# Fitting an antibody to a DUF5348 surface

The surface covered by this antibody Fv belongs to a bacterial DUF5348 domain-containing protein. Built from loops and short stretches of strand, it is rich in acidic side chains, with arginines and aromatic rings among them.

Target sequence: MVKKVLQIGYEPERDRLTWDGWDIHCGQGLDVLLPDRLGGGTWRPVSFEYNSEGWYMPGCPGVSPVGLWARESKDG

Starting binder: VH: QVQLVQSGGEVKKPGASVKVSCKASGYTSTDLSISWVRQAPGQGLEWMGWIDTDRRTIKYAQKVQGRVSMTIDTHTSTANMELRSLRSDDTAVYYCAKSIEFYRSSKSRRSSLVWGQGTTVTVSS VL: DVVMTQSPLSLPVTLGQPASISCRSSQSLLYSDGNTYLSWFQQRPGQSPRRLIYKLSNRESGVPDRFSGSGSGTDFTLKISRVEAEDVGVYYCMQTLQLPHTFGGGTKVEIK

Numbering runs sequentially along each chain, not by an antibody scheme. Binder residues are marked VH or VL, and unmarked residues belong to the target. Every structure and every change in binding here is a computed prediction, with nothing measured. Each design is made from, and compared with, the running best, initially the starting binder.

## 1. VH 54

VH p.Asp54Tyr is predicted to diminish binding greatly. The CDR-H2 aspartate forms a salt bridge with Arg16 and hydrogen-bonds to His25 and the Cys26 backbone. A bulky, neutral ring probably suits this polar spot poorly, although no reliable pose emerges to show it.

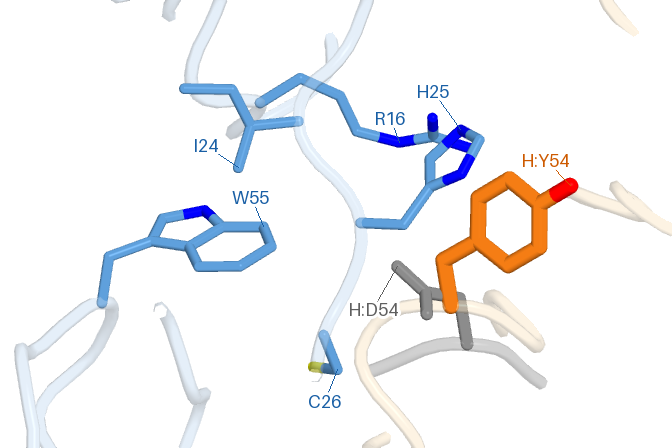
VH p.Asp54Tyr near Arg16, His25 and Cys26, with the old side chain gray, the new one orange and target residues blue. Each close-up shows one of several predicted models, with close polar atoms joined by dashes; the text goes by what most predictions agree on, which may be fewer bonds.

## 2. VH 55, 103 and 106

Together, VH p.Arg55Phe, p.Tyr103Lys and p.Ser106Lys are predicted to diminish binding. VH Arg55 pairs with Asp15, hydrogen-bonds to the target backbone and rests against Tyr50 and Trp55, whereas phenylalanine finds no lasting partner. That loss may outweigh the new salt bridge from VH Lys106 to Asp20. VH Lys103 keeps the tyrosine's contact with Trp22.

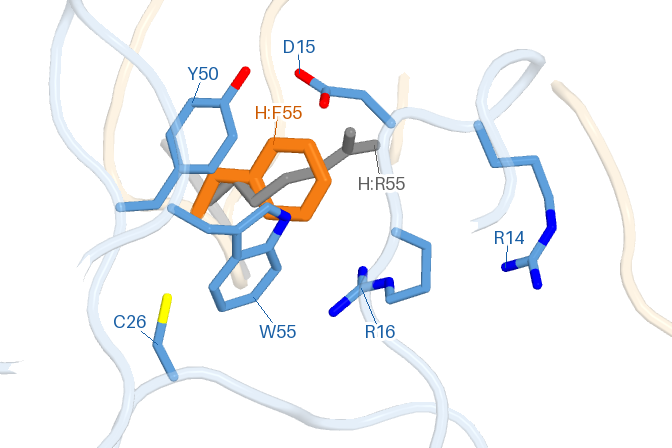
VH p.Arg55Phe beside Asp15, Tyr50 and Trp55.

## 3. VH 57 and 106, VL 37

VH p.Thr57Ser and p.Ser106Ile with VL p.Tyr37Phe are predicted to boost binding, and this design becomes the running best. VH Ser57 still meets Tyr50, VH Ile106 meets Asp20, and VL Phe37 covers Pro12 and Glu13. These unchanged partners do not explain the gain.

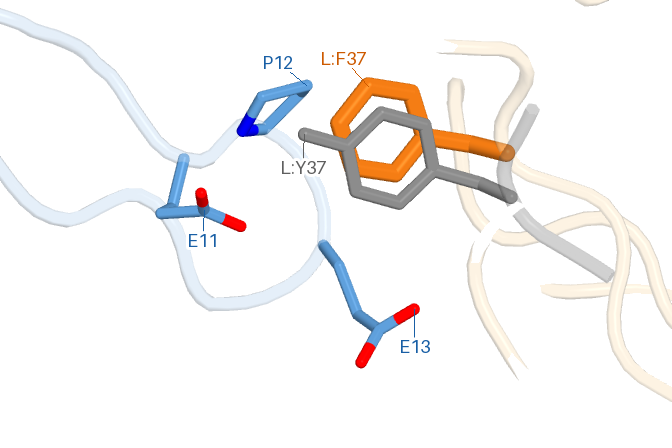
VL p.Tyr37Phe beside Glu11, Pro12 and Glu13.

## 4. VL 37

The reverse swap, VL p.Phe37Tyr, is predicted to boost binding and is carried forward. Either ring lies against Pro12 and Glu13, so the hydroxyl may simply suit the polar surroundings. The previous gain therefore appears to come from one or both VH swaps, which remain.

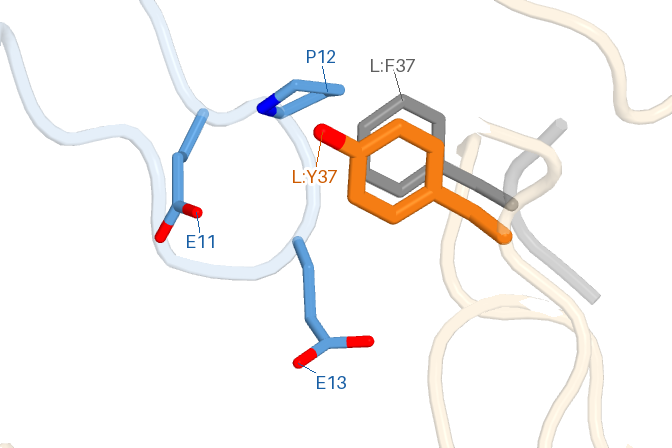
VL p.Phe37Tyr with Glu11, Pro12 and Glu13.

## 5. VL 96

VL p.Thr96Val leaves predicted binding about the same and is not kept. Valine, similar in shape to threonine, preserves the packing against Glu13 but cannot hydrogen-bond to it. That bond seems to contribute little.

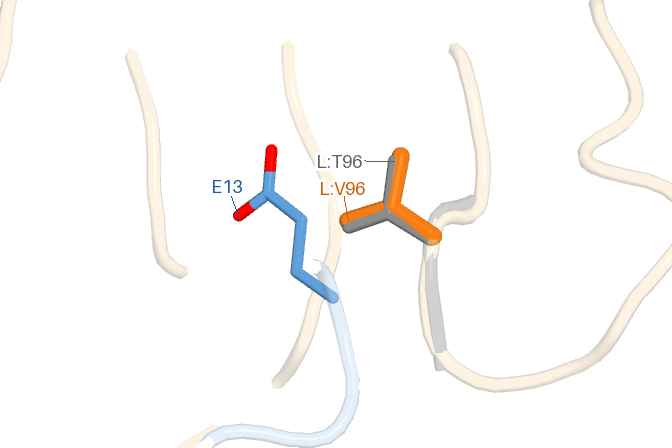
VL p.Thr96Val next to Glu13.

## 6. VH 57 and 109, VL 55

Combining VH p.Ser57Phe and p.Arg109Lys with VL p.Lys55Asn is predicted to diminish binding sharply. VH Arg109's links to Gly21 and Asp23 disappear, although lysine keeps the charge, and so does VL Lys55's salt bridge with Glu11. VH Phe57 extends from Tyr50 to Asn51 and Ser52, and the binder shifts on the target. No single swap can take the blame.

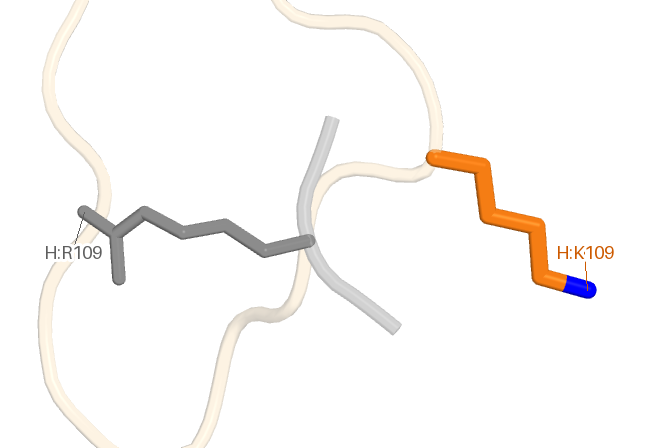
VH p.Arg109Lys, with the old binder overlaid on the new pose and no target residue near enough to draw.

## 7. VH 31 and 109, VL 55

VH p.Asp31Ser and p.Arg109Lys plus VL p.Lys55Met are predicted to diminish binding greatly. VH Ser31 only grazes His25, where aspartate makes a hydrogen bond. VH Lys109 again fails to replace arginine, and neutral VL Met55 lets go of Glu11. Lost pairing with the target's acids is a plausible cause shared with design 6.

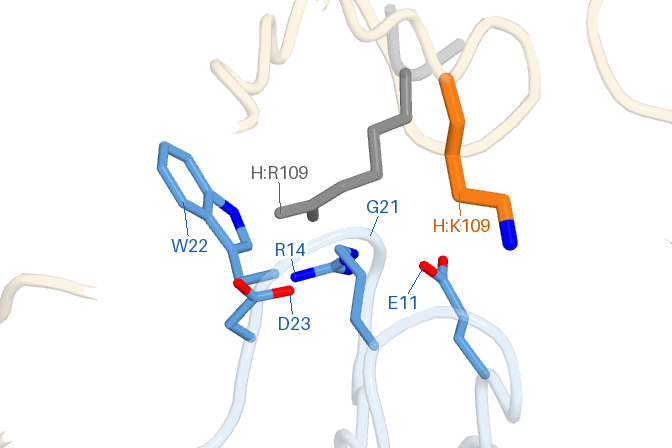
VH p.Arg109Lys near Arg14, Gly21 and Asp23.

## 8. VH 50 and 106, VL 39

This design carries VH p.Trp50Ser, VH p.Ile106Ser and VL p.Ser39Tyr, which are predicted to diminish binding steeply. The broad ring of VH Trp50 covers Glu13, Arg14 and Asp15, a span serine cannot match. VL Tyr39 gains a hydrogen bond to Glu13, but VL Arg51 loses its salt bridge there. Either loss may matter, while VH 106 is peripheral before and after.

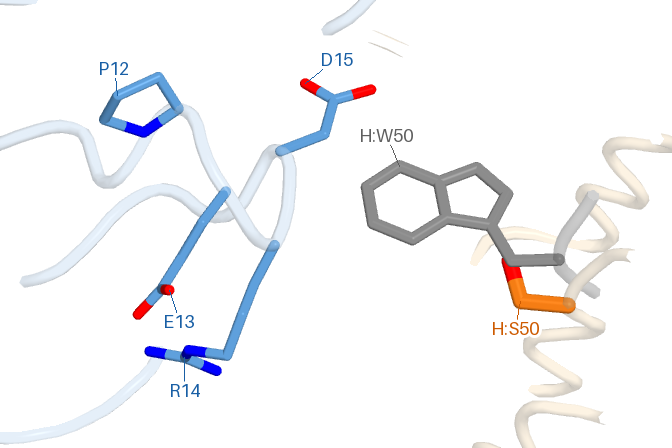
VH p.Trp50Ser facing Glu13, Arg14 and Asp15.

## 9. VH 55

On its own, VH p.Arg55Leu is predicted to diminish binding greatly. Leucine still lies against Tyr50 and Trp55 but gives up the Asp15 salt bridge and the hydrogen bonds to the Arg14 and Asp15 backbone. In this setting, arginine's polar head appears to supply something packing cannot.

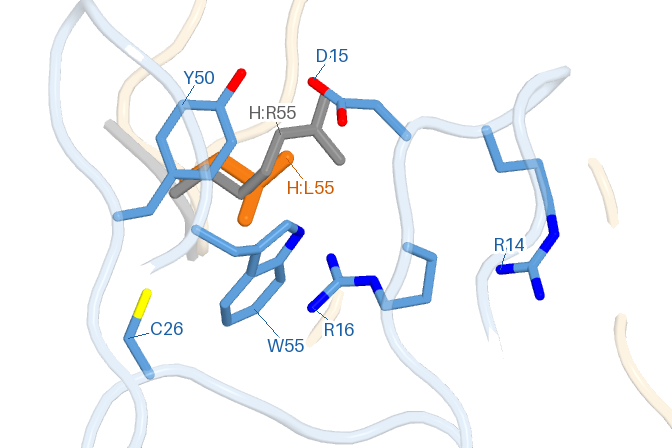
VH p.Arg55Leu among Asp15, Arg16, Tyr50 and Trp55.

## 10. VH 101 and 103, VL 37

VH p.Glu101Ile and p.Tyr103Phe, joined by VL p.Tyr37His, are predicted to diminish binding severely. Beforehand, VH Glu101 pairs with Arg14, VH Tyr103 touches Gly21 and Trp22, and VL Tyr37 covers Pro12 and Glu13. Isoleucine cannot form that charge pair, but the new pose is too uncertain to identify a cause.

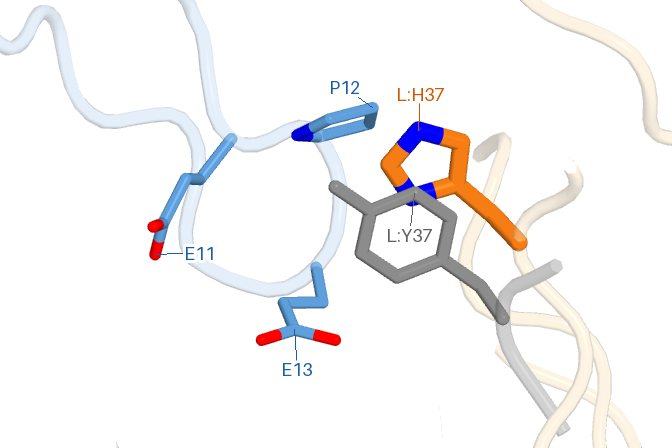
VL p.Tyr37His near Glu11, Pro12 and Glu13.

## 11. VL 31, 37 and 97

The swaps VL p.Tyr31Phe, p.Tyr37Trp and p.Leu97Gly are predicted to diminish binding greatly. VL Phe31 stays on Tyr10 and Pro12, but VL Gly97 lacks the side chain that leucine sets against Pro12. The larger VL Trp37 reaches Glu11, which loses its salt bridge with VL Lys55. Poorer packing and disturbed charge pairing could both contribute.

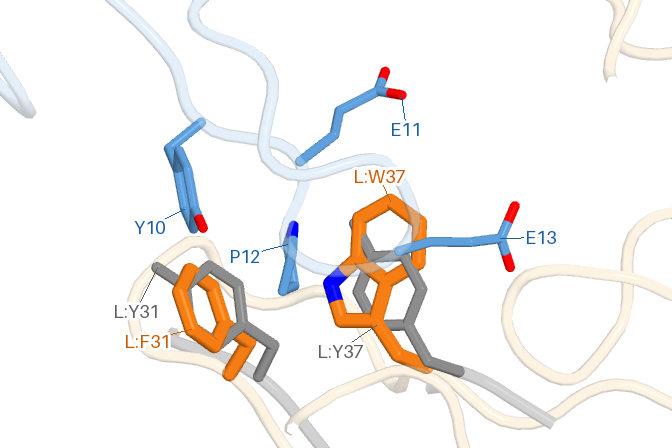
VL p.Tyr37Trp and p.Tyr31Phe along Tyr10, Glu11, Pro12 and Glu13.

## 12. VH 31 and 109, VL 55

Introducing VH p.Asp31Gln, VH p.Arg109Tyr and VL p.Lys55Gln is predicted to diminish binding. VH Tyr109 leaves Gly21 and Asp23, and VL Gln55 merely brushes Glu11. VH Gln31 keeps the hydrogen bond to His25, which might be why the setback is smaller than in design 7.

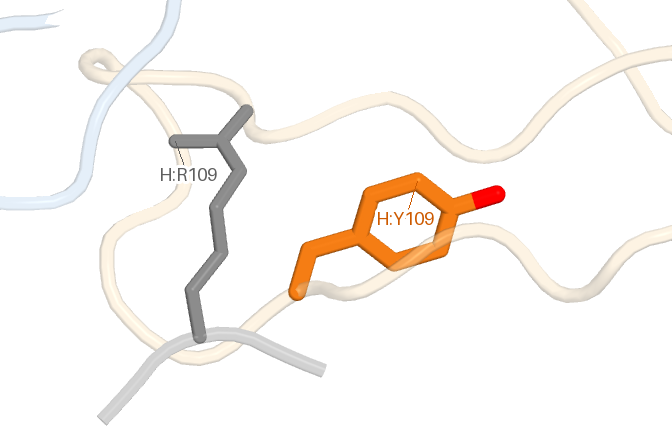
VH p.Arg109Tyr, with the old binder superimposed on the new pose and no target residue within drawing range.

## 13. VL 99

VL p.Leu99Phe is predicted to diminish binding. Leucine has no stable target contact, and phenylalanine reaches Asp15. However, VH Trp50 comes away from Glu13, Arg14 and Asp15, suggesting that the new ring displaces a more useful one.

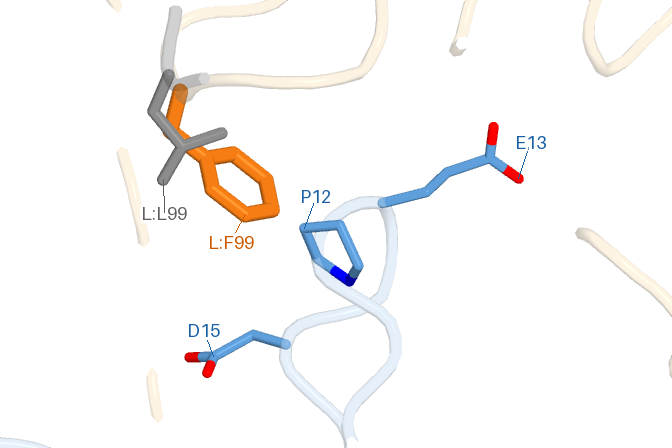
VL p.Leu99Phe near Pro12, Glu13 and Asp15.

## 14. VH 55

The single swap VH p.Arg55Ile is predicted to diminish binding sharply. Like leucine, isoleucine retains Tyr50 and Trp55 while forfeiting the Asp15 salt bridge and the bonds to the target backbone. This again points to arginine's polar head.

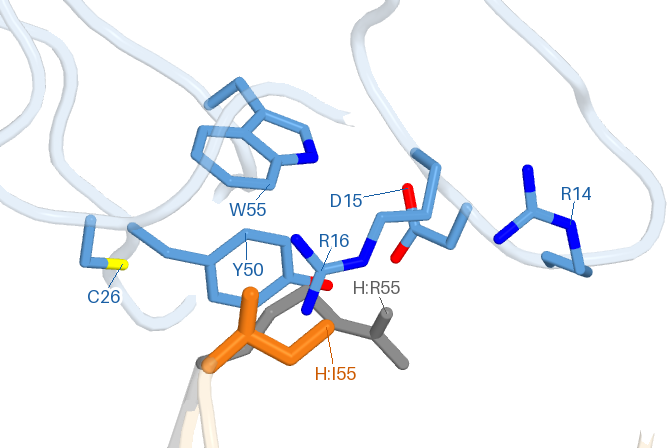
VH p.Arg55Ile beside Asp15, Tyr50 and Trp55.

## 15. VH 54, 103 and 106

As a set, VH p.Asp54Ile, p.Tyr103Leu and p.Ile106Asn are predicted to diminish binding. VH Ile54 bonds to Cys26 backbone to backbone but cannot pair with Arg16's charge. Neither VH Leu103 nor VH Asn106 holds the target. VH Asp31 picks up a salt bridge with Arg16, perhaps softening the loss.

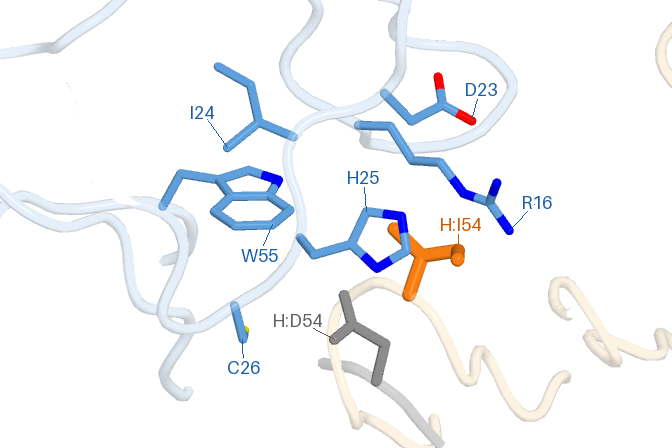
VH p.Asp54Ile near Arg16, His25 and Cys26.

## 16. VH 100, 102 and 107

In CDR-H3, VH p.Ile100Pro, p.Phe102Tyr and p.Lys107Gly are predicted to boost binding, giving a new running best. None of the old residues engages the target consistently. Now the VH Pro100 backbone hydrogen-bonds to Arg14, while VH Tyr102 nestles against Arg14, Trp22 and Asp23 and bonds to Asp23 through its backbone. VH Gly107 only skims Trp22.

Nearby, VH Tyr103 moves onto His25, VH Arg104 gains Trp22 and Glu72, and VH Glu101 releases Arg14. Proline restricts a backbone and glycine frees it, so the loop probably reshapes, though no swap can be credited alone.

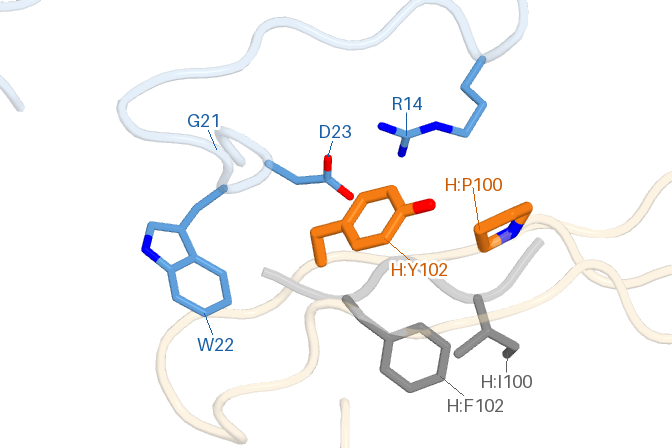
VH p.Phe102Tyr and p.Ile100Pro near Arg14, Trp22 and Asp23, with the old binder overlaid on the new pose.

## 17. VH 55 and 99, VL 56

With VH p.Arg55Leu, VH p.Ser99Pro and VL p.Leu56Ala, predicted binding is essentially unchanged, and the running best stands. VH Leu55 again lacks arginine's polar bonds, but this time it also touches Asp15. VH Pro99 settles against Arg14, and VL 56 stays off the target. The added packing or the altered CDR-H3 may offset the penalty seen in design 9.

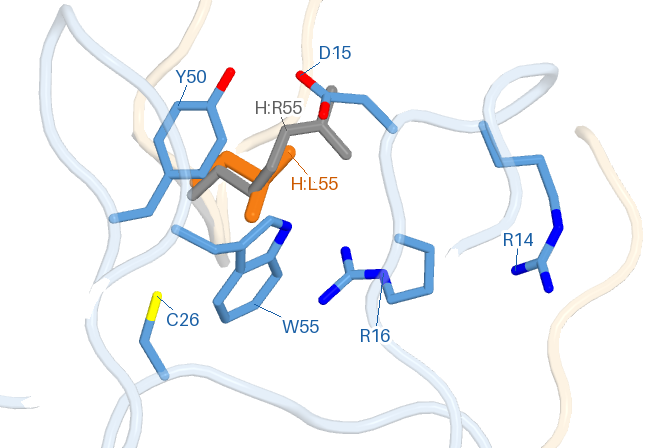
VH p.Arg55Leu with Asp15, Arg16, Tyr50 and Trp55.

## 18. VH 100, 103 and 104

VH p.Pro100Phe, p.Tyr103Gly and p.Arg104Leu are together predicted to diminish binding greatly. The swapped positions lose their hydrogen bonds to Arg14 and His25 and their salt bridges with Asp20 and Glu72. Unedited VH Tyr102 also comes off Arg14 and Trp22, suggesting that the loop works as a unit.

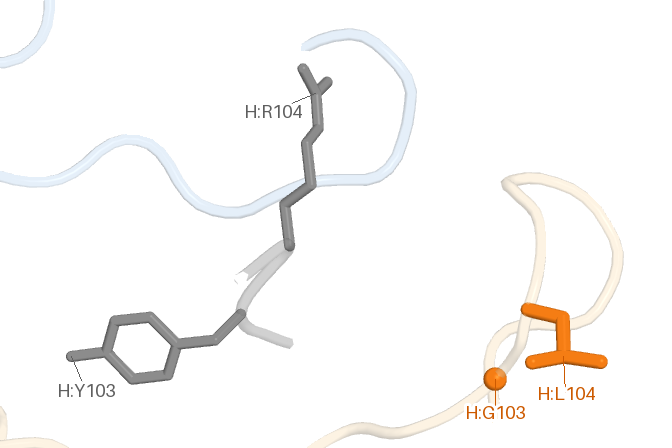
VH p.Arg104Leu and p.Tyr103Gly, with the old binder overlaid on the new pose and no target residue near enough to show.

## What the target asks of a binder

Design 16 is the overall best, predicted to bind far better than the start, with a confidently modelled interface. It carries VH p.Thr57Ser, p.Ile100Pro, p.Phe102Tyr, p.Ser106Ile and p.Lys107Gly, with the original VL.

Final binder: VH: QVQLVQSGGEVKKPGASVKVSCKASGYTSTDLSISWVRQAPGQGLEWMGWIDTDRRSIKYAQKVQGRVSMTIDTHTSTANMELRSLRSDDTAVYYCAKSPEYYRSIGSRRSSLVWGQGTTVTVSS VL: DVVMTQSPLSLPVTLGQPASISCRSSQSLLYSDGNTYLSWFQQRPGQSPRRLIYKLSNRESGVPDRFSGSGSGTDFTLKISRVEAEDVGVYYCMQTLQLPHTFGGGTKVEIK

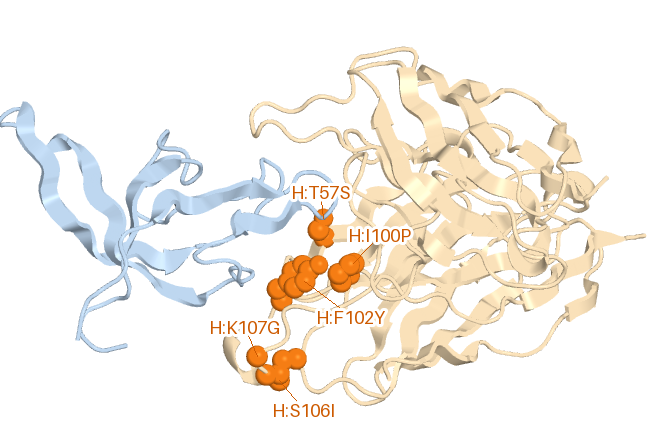
The final complex, with the target pale blue, the binder pale orange and side chains that differ from the start as orange spheres.

The predictions favor matched charges. On the basic side, VH Arg55 meets Asp15, VH Arg104 meets Asp20 and Glu72, VL Lys55 meets Glu11, and VL Arg51 meets Glu13. Acidic VH Asp52 and VH Asp54 answer Arg16.

They also favor aromatic and nonpolar cover from Tyr10 to Asp15, supplied by VH Trp50, VL Tyr31, VL Tyr37 and VL Leu97. In CDR-H3, the preferred combination is VH Pro100, VH Tyr102 and VH Gly107, in a loop that offers backbone hydrogen bonds to Arg14 and Asp23, sets VH Tyr103 on His25 and lays VH Arg109 against Gly21 and Trp22.

They disfavor bulky neutral residues at VH 54, a ring at VL 99, and combinations that shrink VH Trp50, strip CDR-H3 of its contacts, or replace VH Arg109 and VL Lys55 together. Hydrophobic residues at VH 55 are also best avoided, since leucine is tolerated there only alongside other changes.